Designing an antibody for an acidic loop

A protein surface crowded with glutamates is awkward to cover. Carboxylates are comfortable in water, and a binder that strips that water away has to offer something in return. This site, on an ABC transporter ATP-binding protein from Streptococcus pneumoniae, has three glutamates in a row on one loop, with a phenylalanine beside them and a leucine nearby.

The target sequence: MATFIGRTNIIPANLEKRSDGAYIVFSDGYALRMPALDQVEEQAIHVSIRPEEFIKDESGDIEGTISDSVYLGLNTEYFIETGFASKIQVSEESTFEEELQKGNRIRLRINTQKLNIFSADGSQNLIKGVNHGM

The starting antibody variable domains: VH: QVKLVESGGGVVQPGRSLRLSCEASGFTFPNWRLHWVRQAPGKGLEWVAVIRASGNNKYYADSVKGRFTISRDNSKNTVFMQMDSLRAEDTAVYYCHRRTKLSGNVYSYWGQGTLVTVSS VL: DIQMTQSPSTLSASVGDRVTITCRASQSVSKYLAWYQQKAGKAPKLLIYKASNLASGVPSRFSGSGSETDFTLTISSLQPDDVATYYCQQNLPDPRTFGQGTKVEIK

Predicted structure:
């Protein structure tokens, strides 16, 4: 379920339990270990990821292709196609050096410390119900 | 490995022109800004010009504006600087320069420089 | 153009001394300030980017601080290998200007 307040990517996924704990699993099989969800039952979820929480990283697990970019001065906004979602908004502080263009490949990682995880109907923020300390 | 090689320097009289070239390799040249930086003998560094990756935006130091023109040919991985109406104060080693993006492994890359001497 | 003023112009210190170089911008450049090291006869080398971040391969004795108009490069324990001229450069988008440089020598 999309939100229209503020800019955030809302991505459908599933919370899965594996032998070492909870994972967020995206539609293409990309999976993230999420200890904060270890006490939450398996269910369909929506993952809210702000544009700045997608980090450009050559070692990142996510491959994408730039479909558009907008230079906003101190920040540059990218629109990216990945295996698990289209038109993902990614924001980075402008480097003033590298200028990626439409059709360029990009690798990303997600800042898992700043995700919001909602139940599939959007009614519950599942991260609020978990203990980051253990 | 990243490589930048400048050429085209020499000795010229005031009022004449020179064209510098910088050949690049080891990186995706069409995606990067390139800069010219100069250093007069025994003096400090002076930023001269930049050209954006697309080639559409160019910026110049006030000291060279109107006399120097930066350009690029992305098919040849080359940056140029046309220097017209040269003056004695333009005497310097001219460096071609880029820096990495400001994340991950951050470095700067410089060519060996090419000397321009403007004297009568 | 934004003027960058470095202080001091020349600095002489002993091995092991803490060395501080300052750089002042004529108007705010936010955190977009780099420090370069240049040894005689060589191209400059990036030390610090975005005011306080070490470039790759730079020894941890180098550090940077500041924002807006006032910036500092610190060498916590001066080494013979640190003999060089140091330049600040504002990197707020073009034009980009260098300070006049600070020459560091060993006593």
């Amino acid at each position: 379920m999309a939100t229209f307040i503020g800019r955030t990517n809302i991505i459908p996924a599933n919370l899965e339990k594996r032998s070492d704990g909870a994972y967020i699993v995206f539609s293409d099989g990309y999976a993230l270990r999420m200890p904060a969800l270890d006490q939450v039952e398996e269910q369909a979820i929506h993952v809210s990821i702000r544009p700045e929480e997608f980090i450009k990283d050559e070692s990142g697990d996510i491959e994408g292709t730039i479909s558009d970019s907008v230079y906003l001065g101190l920040n540059t906004e990218y629109f990216i196609e990945t295996g698990f979602a289209s038109k993902i908004q990614v924001s980075e502080e402008s480097t003033f050096e590298e200028e990626l263009q439409k059709g360029n490949r990009i690798r990303l990682r997600i800042n898992t410390q700043k995700l919001n995880i909602f139940s599939a109907d959007g009614s519950q923020n599942l991260i609020k119900g978990v203990n980051h300390g253990m | 490995q990243v490589k930048l090689v400048e050429s085209g320097g020499g000795v010229v009289q005031p009022g004449r022109s020179l064209r510098l070239s910088c050949e690049a390799s080891g990186f995706t040249f069409p995606n990067w800004r390139l800069h010219w930086v100069r250093q007069a003998p025994g003096k400090g560094l002076e930023w001269v010009a930049v050209i954006r990756a697309s080639g559409n935006n160019k910026y110049y130091a006030d000291s060279v504006k109107g006399r120097f023109t930066i350009s690029r040919d992305n098919s040849k991985n080359t940056v140029f600087m046309q220097m017209d109406s040269l003056r004695a104060e333009d005497t310097a080693v001219y460096y071609c320069h880029r820096r990495t993006k400001l994340s991950g492994n951050v470095y700067s890359y410089w060519g060996q420089g090419t000397l321009v001497t403007v004297s009568s | 153009d934004i003027q960058m003023t470095q202080s001091p112009s020349t600095l002489s210190a002993s091995v092991g001394d803490r060395v501080t170089i300052t750089c002042r911008a004529s108007q705010s450049v936010s955190k977009y300030l780099a420090w370069y090291q240049q040894k005689a006869g060589k191209a400059p080398k990036l030390l610090i980017y975005k005011a306080s971040n070490l470039a790759s391969g730079v020894p941890s004795r180098f550090s940077g601080s500041g924002s807006e108009t006032d910036f500092t490069l610190t060498i916590s324990s001066l080494q013979p290998d640190d003999v060089a001229t140091y330049y600040c450069q504002q990197n707020l988008p073009d034009p980009r200007t260098f300070g006049q440089g600070t020459k560091v020598e060993i006593k």

Numbering runs sequentially along each chain and follows no antibody scheme. Every structure and outcome here is computed, and none is measured. Each candidate is made from the best design so far, initially the starting antibody, which cannot be placed reliably on the target.

Heavy-chain Trp32 has no established contacts, so does Trp32→Asn do anything to binding at all? Yes, it is predicted to weaken it. This candidate has no reliable placement either, leaving the cause unclear.

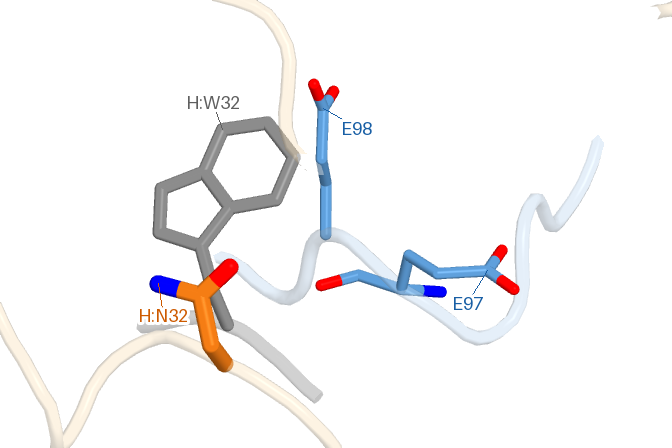
Heavy-chain Trp32→Asn, with the old side chain gray, the new one orange, and target Glu97 and Glu98 blue. These views use one predicted model apiece and draw its polar contacts as dashes; some don't hold up in repeat predictions, and the text doesn't count them.

Heavy-chain Pro30 also lacks a known partner. Is Pro30→Ser positive, negative or null for predicted affinity? Null, most likely. Serine allows more backbone freedom, but the complex remains unsettled, and proline stays.

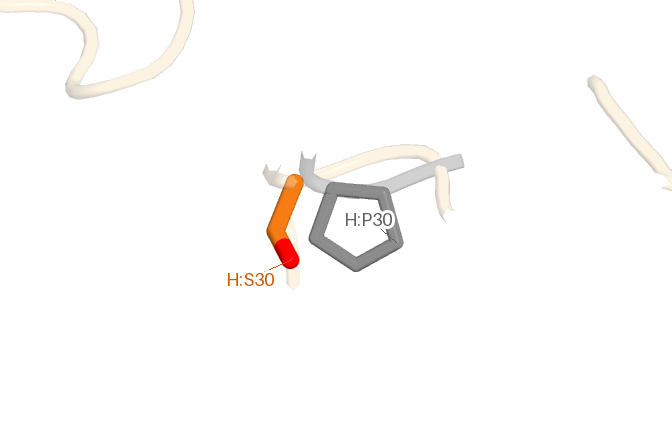
A close-up of heavy-chain Pro30→Ser.

Which direction does binding move with heavy-chain Pro30→Ile? Nowhere; the prediction stays about flat. A branched hydrocarbon brings no clearer placement, and the swap is dropped.

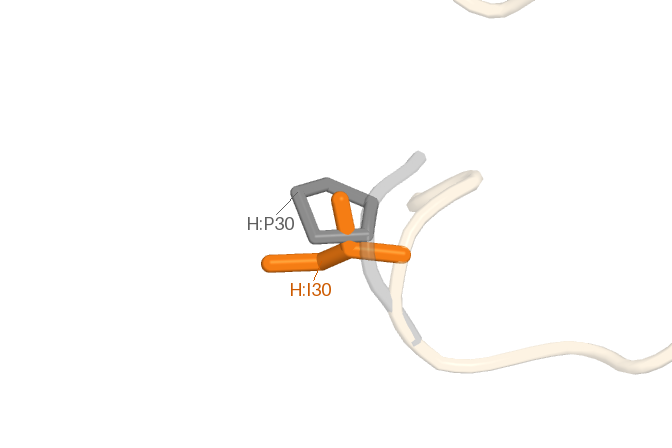
A close-up of heavy-chain Pro30→Ile.

With heavy-chain Pro30→Asn, does the antibody hold on any differently? Not really; modelled binding is much the same. Asparagine's backbone hydrogen-bonds to target Gln101, but such a bond needs no particular side chain. The position seems tolerant, and proline remains.

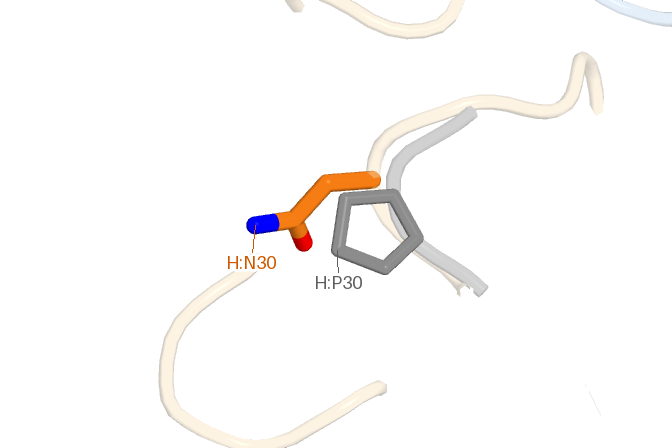
A close-up of heavy-chain Pro30→Asn.

Would heavy-chain Ser103→Gly/light-chain Leu92→Val, at two positions without defined contacts, be a gain or a loss? A predicted loss. The complex is still uncertain, and neither swap can be blamed individually.

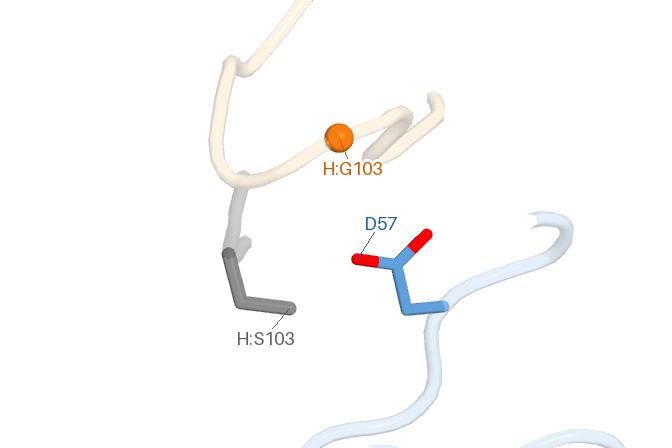
Heavy-chain Ser103→Gly near target Asp57, with the old binder laid onto the new pose.

Is heavy-chain Trp32→Phe/light-chain Leu92→Val, again with no contacts to go on, beneficial, detrimental or neutral? Beneficial in the prediction, and it becomes the best design so far. The antibody now has a defined position, with heavy-chain Phe32 against target Glu97 and Glu98 and light-chain Val92 against target Leu74. The smaller ring may fit along the glutamates' carbon stems while valine meets a hydrophobic partner, though neither swap is tested alone.

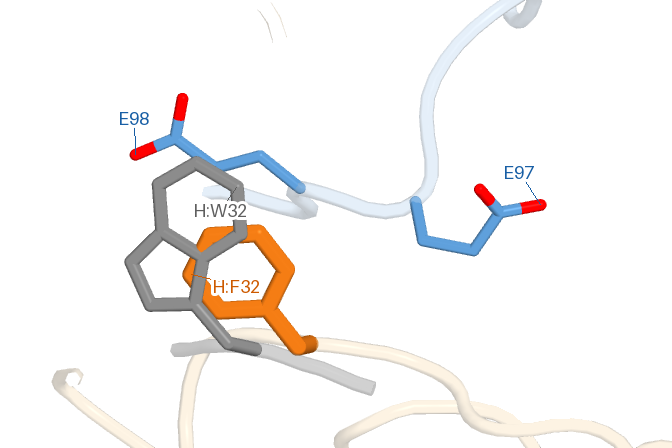
Heavy-chain Trp32→Phe beside target Glu97 and Glu98.

Heavy-chain Arg99 bonds to target Thr95's backbone and forms a salt bridge with Glu97, while light-chain Tyr32 touches target Leu74 and hydrogen-bonds to Glu93. Does Arg99→Tyr/Tyr32→Lys affect binding? Yes, it greatly weakens predicted binding. The defined placement disappears, perhaps because two sets of contacts are disturbed at once.

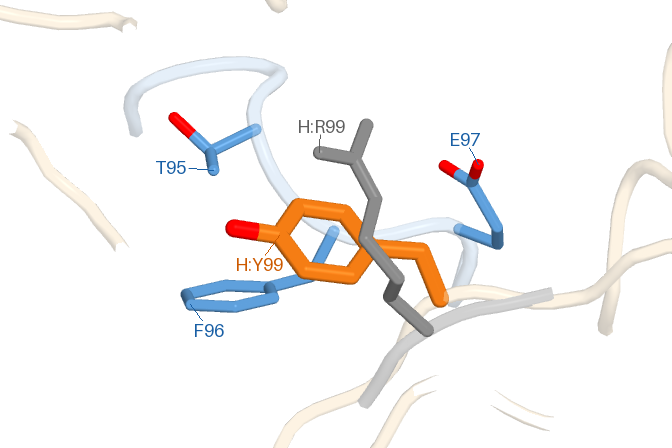
Heavy-chain Arg99→Tyr beside target Thr95, Phe96 and Glu97.

Light-chain Asn91 only grazes target Leu74. How does Asn91→Arg rate for affinity? Strongly negative in the prediction, with no dependable placement. Positive charge might seem ideal for an acidic site, but this arginine may crowd and repel heavy-chain Arg99, which already engages target Thr95 and Glu97.

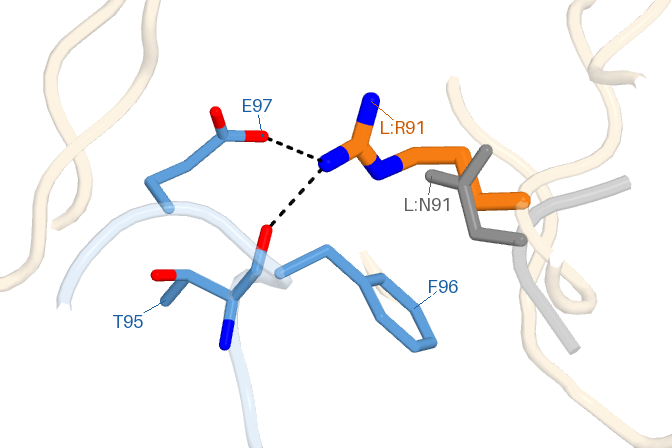
Light-chain Asn91→Arg beside target Thr95, Phe96 and Glu97.

Heavy-chain Asn31 hydrogen-bonds to target Glu99, backbone to backbone. Which way does predicted binding move with Asn31→His? Downward, and the placement becomes uncertain. Histidine could make the same backbone bond, so its bulkier ring may be the obstacle.

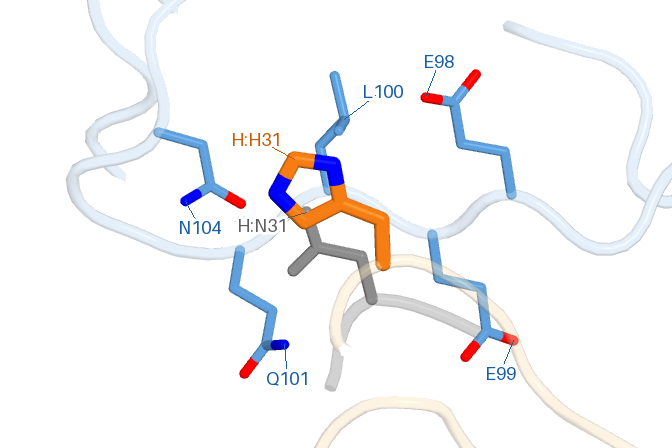
Heavy-chain Asn31→His near target Glu99, Gln101 and Asn104.

Heavy-chain Ser103 hydrogen-bonds to target Glu58. Does Ser103→Thr change the antibody's hold? Yes, the modelled hold loosens. Threonine keeps a hydroxyl but finds no consistent contact, possibly because its extra methyl group turns that hydroxyl away.

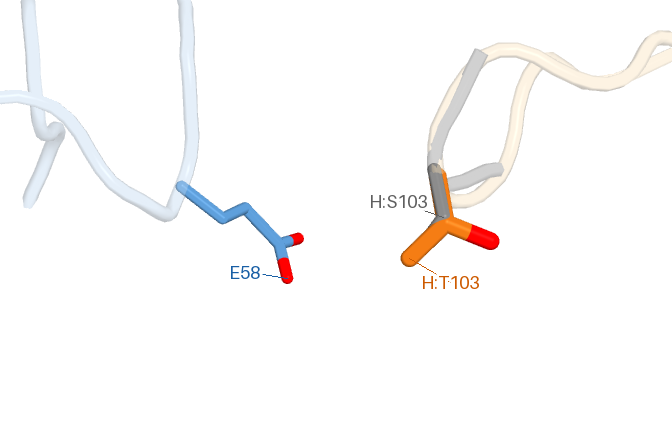
Heavy-chain Ser103→Thr beside target Glu58.

Heavy-chain Lys101 rests against target Phe96. Would Lys101→Asp be a gain or a loss? A computed loss, leaving no settled complex. Aspartate lacks lysine's long carbon stem, and its negative charge is probably unwelcome among the target's carboxylates.

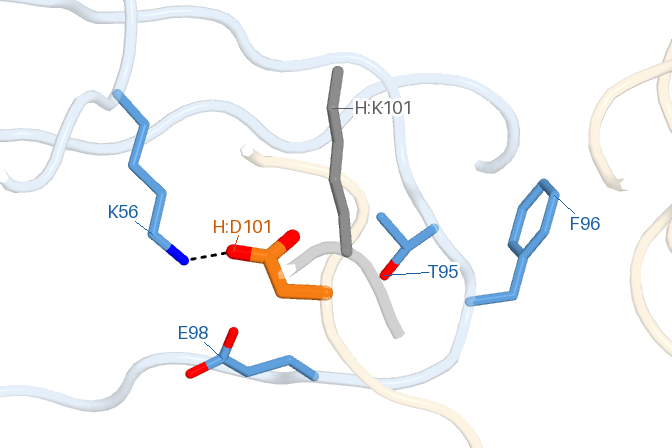
Heavy-chain Lys101→Asp near target Lys56, Thr95, Phe96 and Glu98.

Light-chain Pro95 makes no lasting contact with the target. Is Pro95→Ser helpful, harmful or neutral? Helpful for predicted binding, so it is kept. Serine makes no lasting contact either, but heavy-chain Arg99 now meets target Phe96, heavy-chain Leu102 meets target Glu58, and light-chain Tyr32 meets target Thr95. Heavy-chain Ser103 loses its bond to Glu58. Removing proline's constraint may let the surrounding loops settle differently.

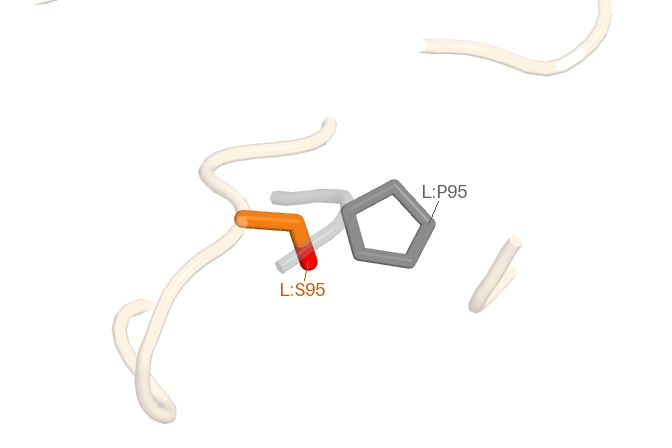
Light-chain Pro95→Ser, with the old binder laid onto the new pose.

Heavy-chain Lys101 still leans on target Phe96. Does the uncharged alternative Lys101→Asn do anything? Yes, it weakens modelled binding. Asparagine hydrogen-bonds to target Thr95 and Glu98, but neighboring contacts shift: heavy-chain His35 and Arg98 leave target Glu97, and heavy-chain Arg99 loses its bond to Thr95. The new contacts apparently cannot replace lysine's reach and charge.

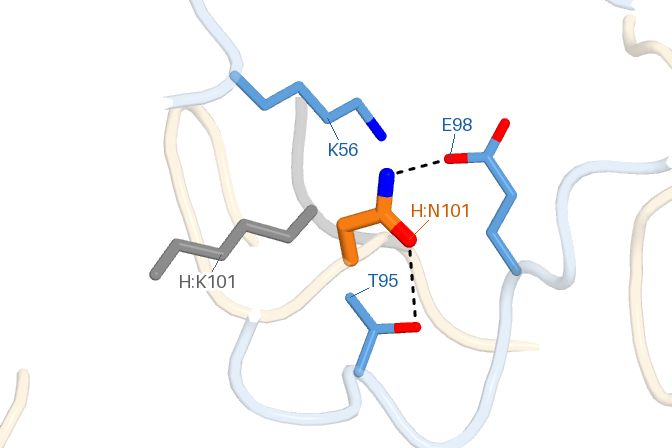
Heavy-chain Lys101→Asn near target Lys56, Thr95 and Glu98, with the old binder laid onto the new pose.

Heavy-chain Ala53 contacts target Glu99, and heavy-chain Arg99 spans target Thr95 through Glu97. Is Ala53→Ile/Arg99→Met positive, negative or null? Positive for predicted affinity, and both swaps carry forward. Isoleucine reaches target Glu99 and Gln101, while methionine preserves the contact with Phe96 and the backbone pairing with Glu97. Light-chain Asn91 gains a backbone bond to target Thr95, though a few contacts elsewhere lapse. Nonpolar packing may suit these positions, but the two contributions cannot be separated.

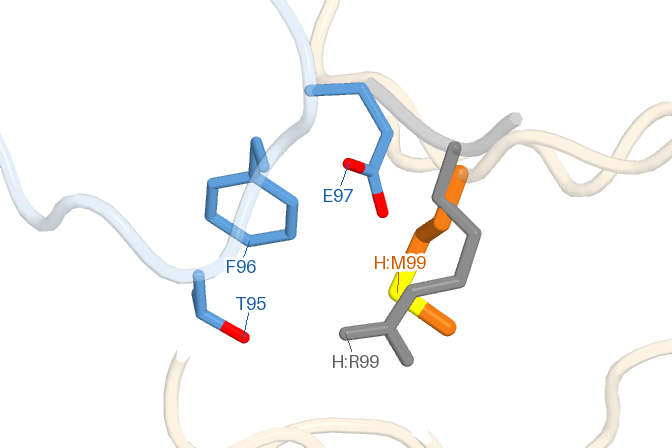
Heavy-chain Arg99→Met beside target Thr95, Phe96 and Glu97.

Heavy-chain Phe32 lies against target Glu97 and Glu98, and heavy-chain Lys101 against target Phe96. Does Phe32→Tyr/Lys101→Phe alter the grip? Yes, the predicted grip is far weaker, with no trustworthy placement. The added hydroxyl may not fit, or lysine may be missed again.

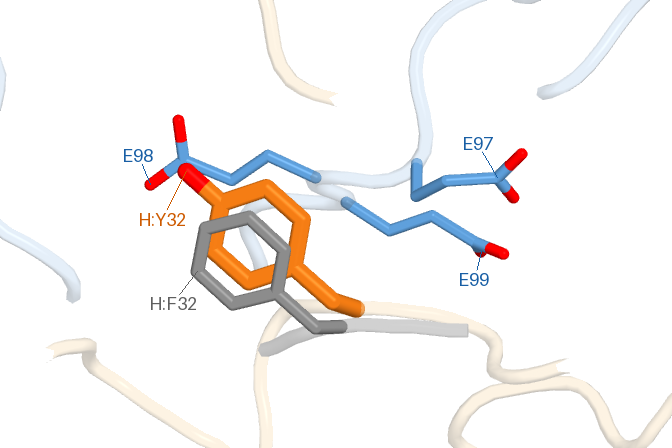
Heavy-chain Phe32→Tyr near target Glu97, Glu98 and Glu99, with the variant laid onto the earlier design's pose.

Light-chain Asn91 now bonds through its backbone to target Thr95. Would Asn91→Arg be a gain or a loss in this setting? A predicted gain, and it joins the best design so far. Arginine keeps that bond, adds another to Thr95's backbone, and forms a salt bridge with target Glu97 as heavy-chain Arg33 gives up its own. Three swaps separate this from the earlier attempt, but the departure of heavy-chain Arg99 plausibly explains the reversal by making room for another positive charge.

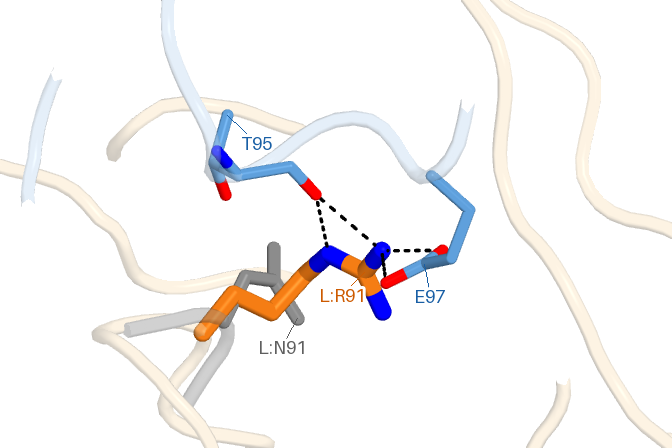
Light-chain Asn91→Arg beside target Thr95 and Glu97.

Heavy-chain Arg52 touches target Tyr71 and forms a salt bridge with Glu99, while heavy-chain Ile53 covers target Glu99 and Gln101. Is Arg52→Val/Ile53→Leu beneficial, detrimental or neutral? Severely detrimental to modelled binding. Valine touches Glu99 but cannot balance its charge, leucine finds no stable partner, and heavy-chain Phe32, Arg33 and His35 lose packing against the acidic loop. The lost charge, the altered branching or both could be responsible.

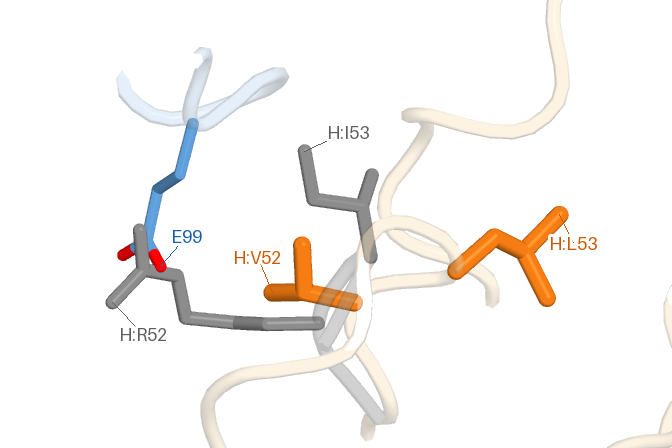
Heavy-chain Arg52→Val/Ile53→Leu near target Glu99, with the old binder laid onto the new pose.

The best design overall carries heavy-chain Trp32→Phe/Ala53→Ile/Arg99→Met and light-chain Asn91→Arg/Leu92→Val/Pro95→Ser. It is predicted to bind far better than the start, with moderate confidence in its interface.

Its sequence: VH: QVKLVESGGGVVQPGRSLRLSCEASGFTFPNFRLHWVRQAPGKGLEWVAVIRISGNNKYYADSVKGRFTISRDNSKNTVFMQMDSLRAEDTAVYYCHRMTKLSGNVYSYWGQGTLVTVSS VL: DIQMTQSPSTLSASVGDRVTITCRASQSVSKYLAWYQQKAGKAPKLLIYKASNLASGVPSRFSGSGSETDFTLTISSLQPDDVATYYCQQRVPDSRTFGQGTKVEIK

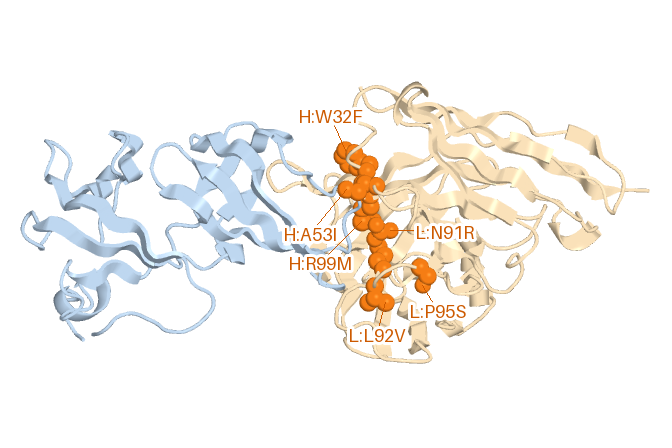
The final complex, with the target pale blue, the antibody pale orange and the changed side chains as orange spheres.

The predictions favor positive charges that each have a place to go. Light-chain Arg91 and Arg96 pair with target Glu97, heavy-chain Arg33 and Arg52 with target Glu99, and light-chain Lys31 and Lys50 with target Glu93. Heavy-chain residues 31, 33 and 99 also hold the acidic loop by backbone hydrogen bonds.

Around these, they favor fitted nonpolar surfaces. On the heavy chain, that means phenylalanine at 32 and isoleucine at 53 against the target's glutamates, with the long side chains of Met99 and Lys101 against target Phe96. On the light chain, Tyr32 and Val92 cover target Leu74, and serine is preferred to proline at 95.

They disfavor enlarging heavy-chain Asn31 or Ser103, giving up heavy-chain Lys101, and placing arginine at both heavy-chain 99 and light-chain 91. Even on a site this acidic, an added positive charge seems to improve predicted binding only when its neighbors leave it room.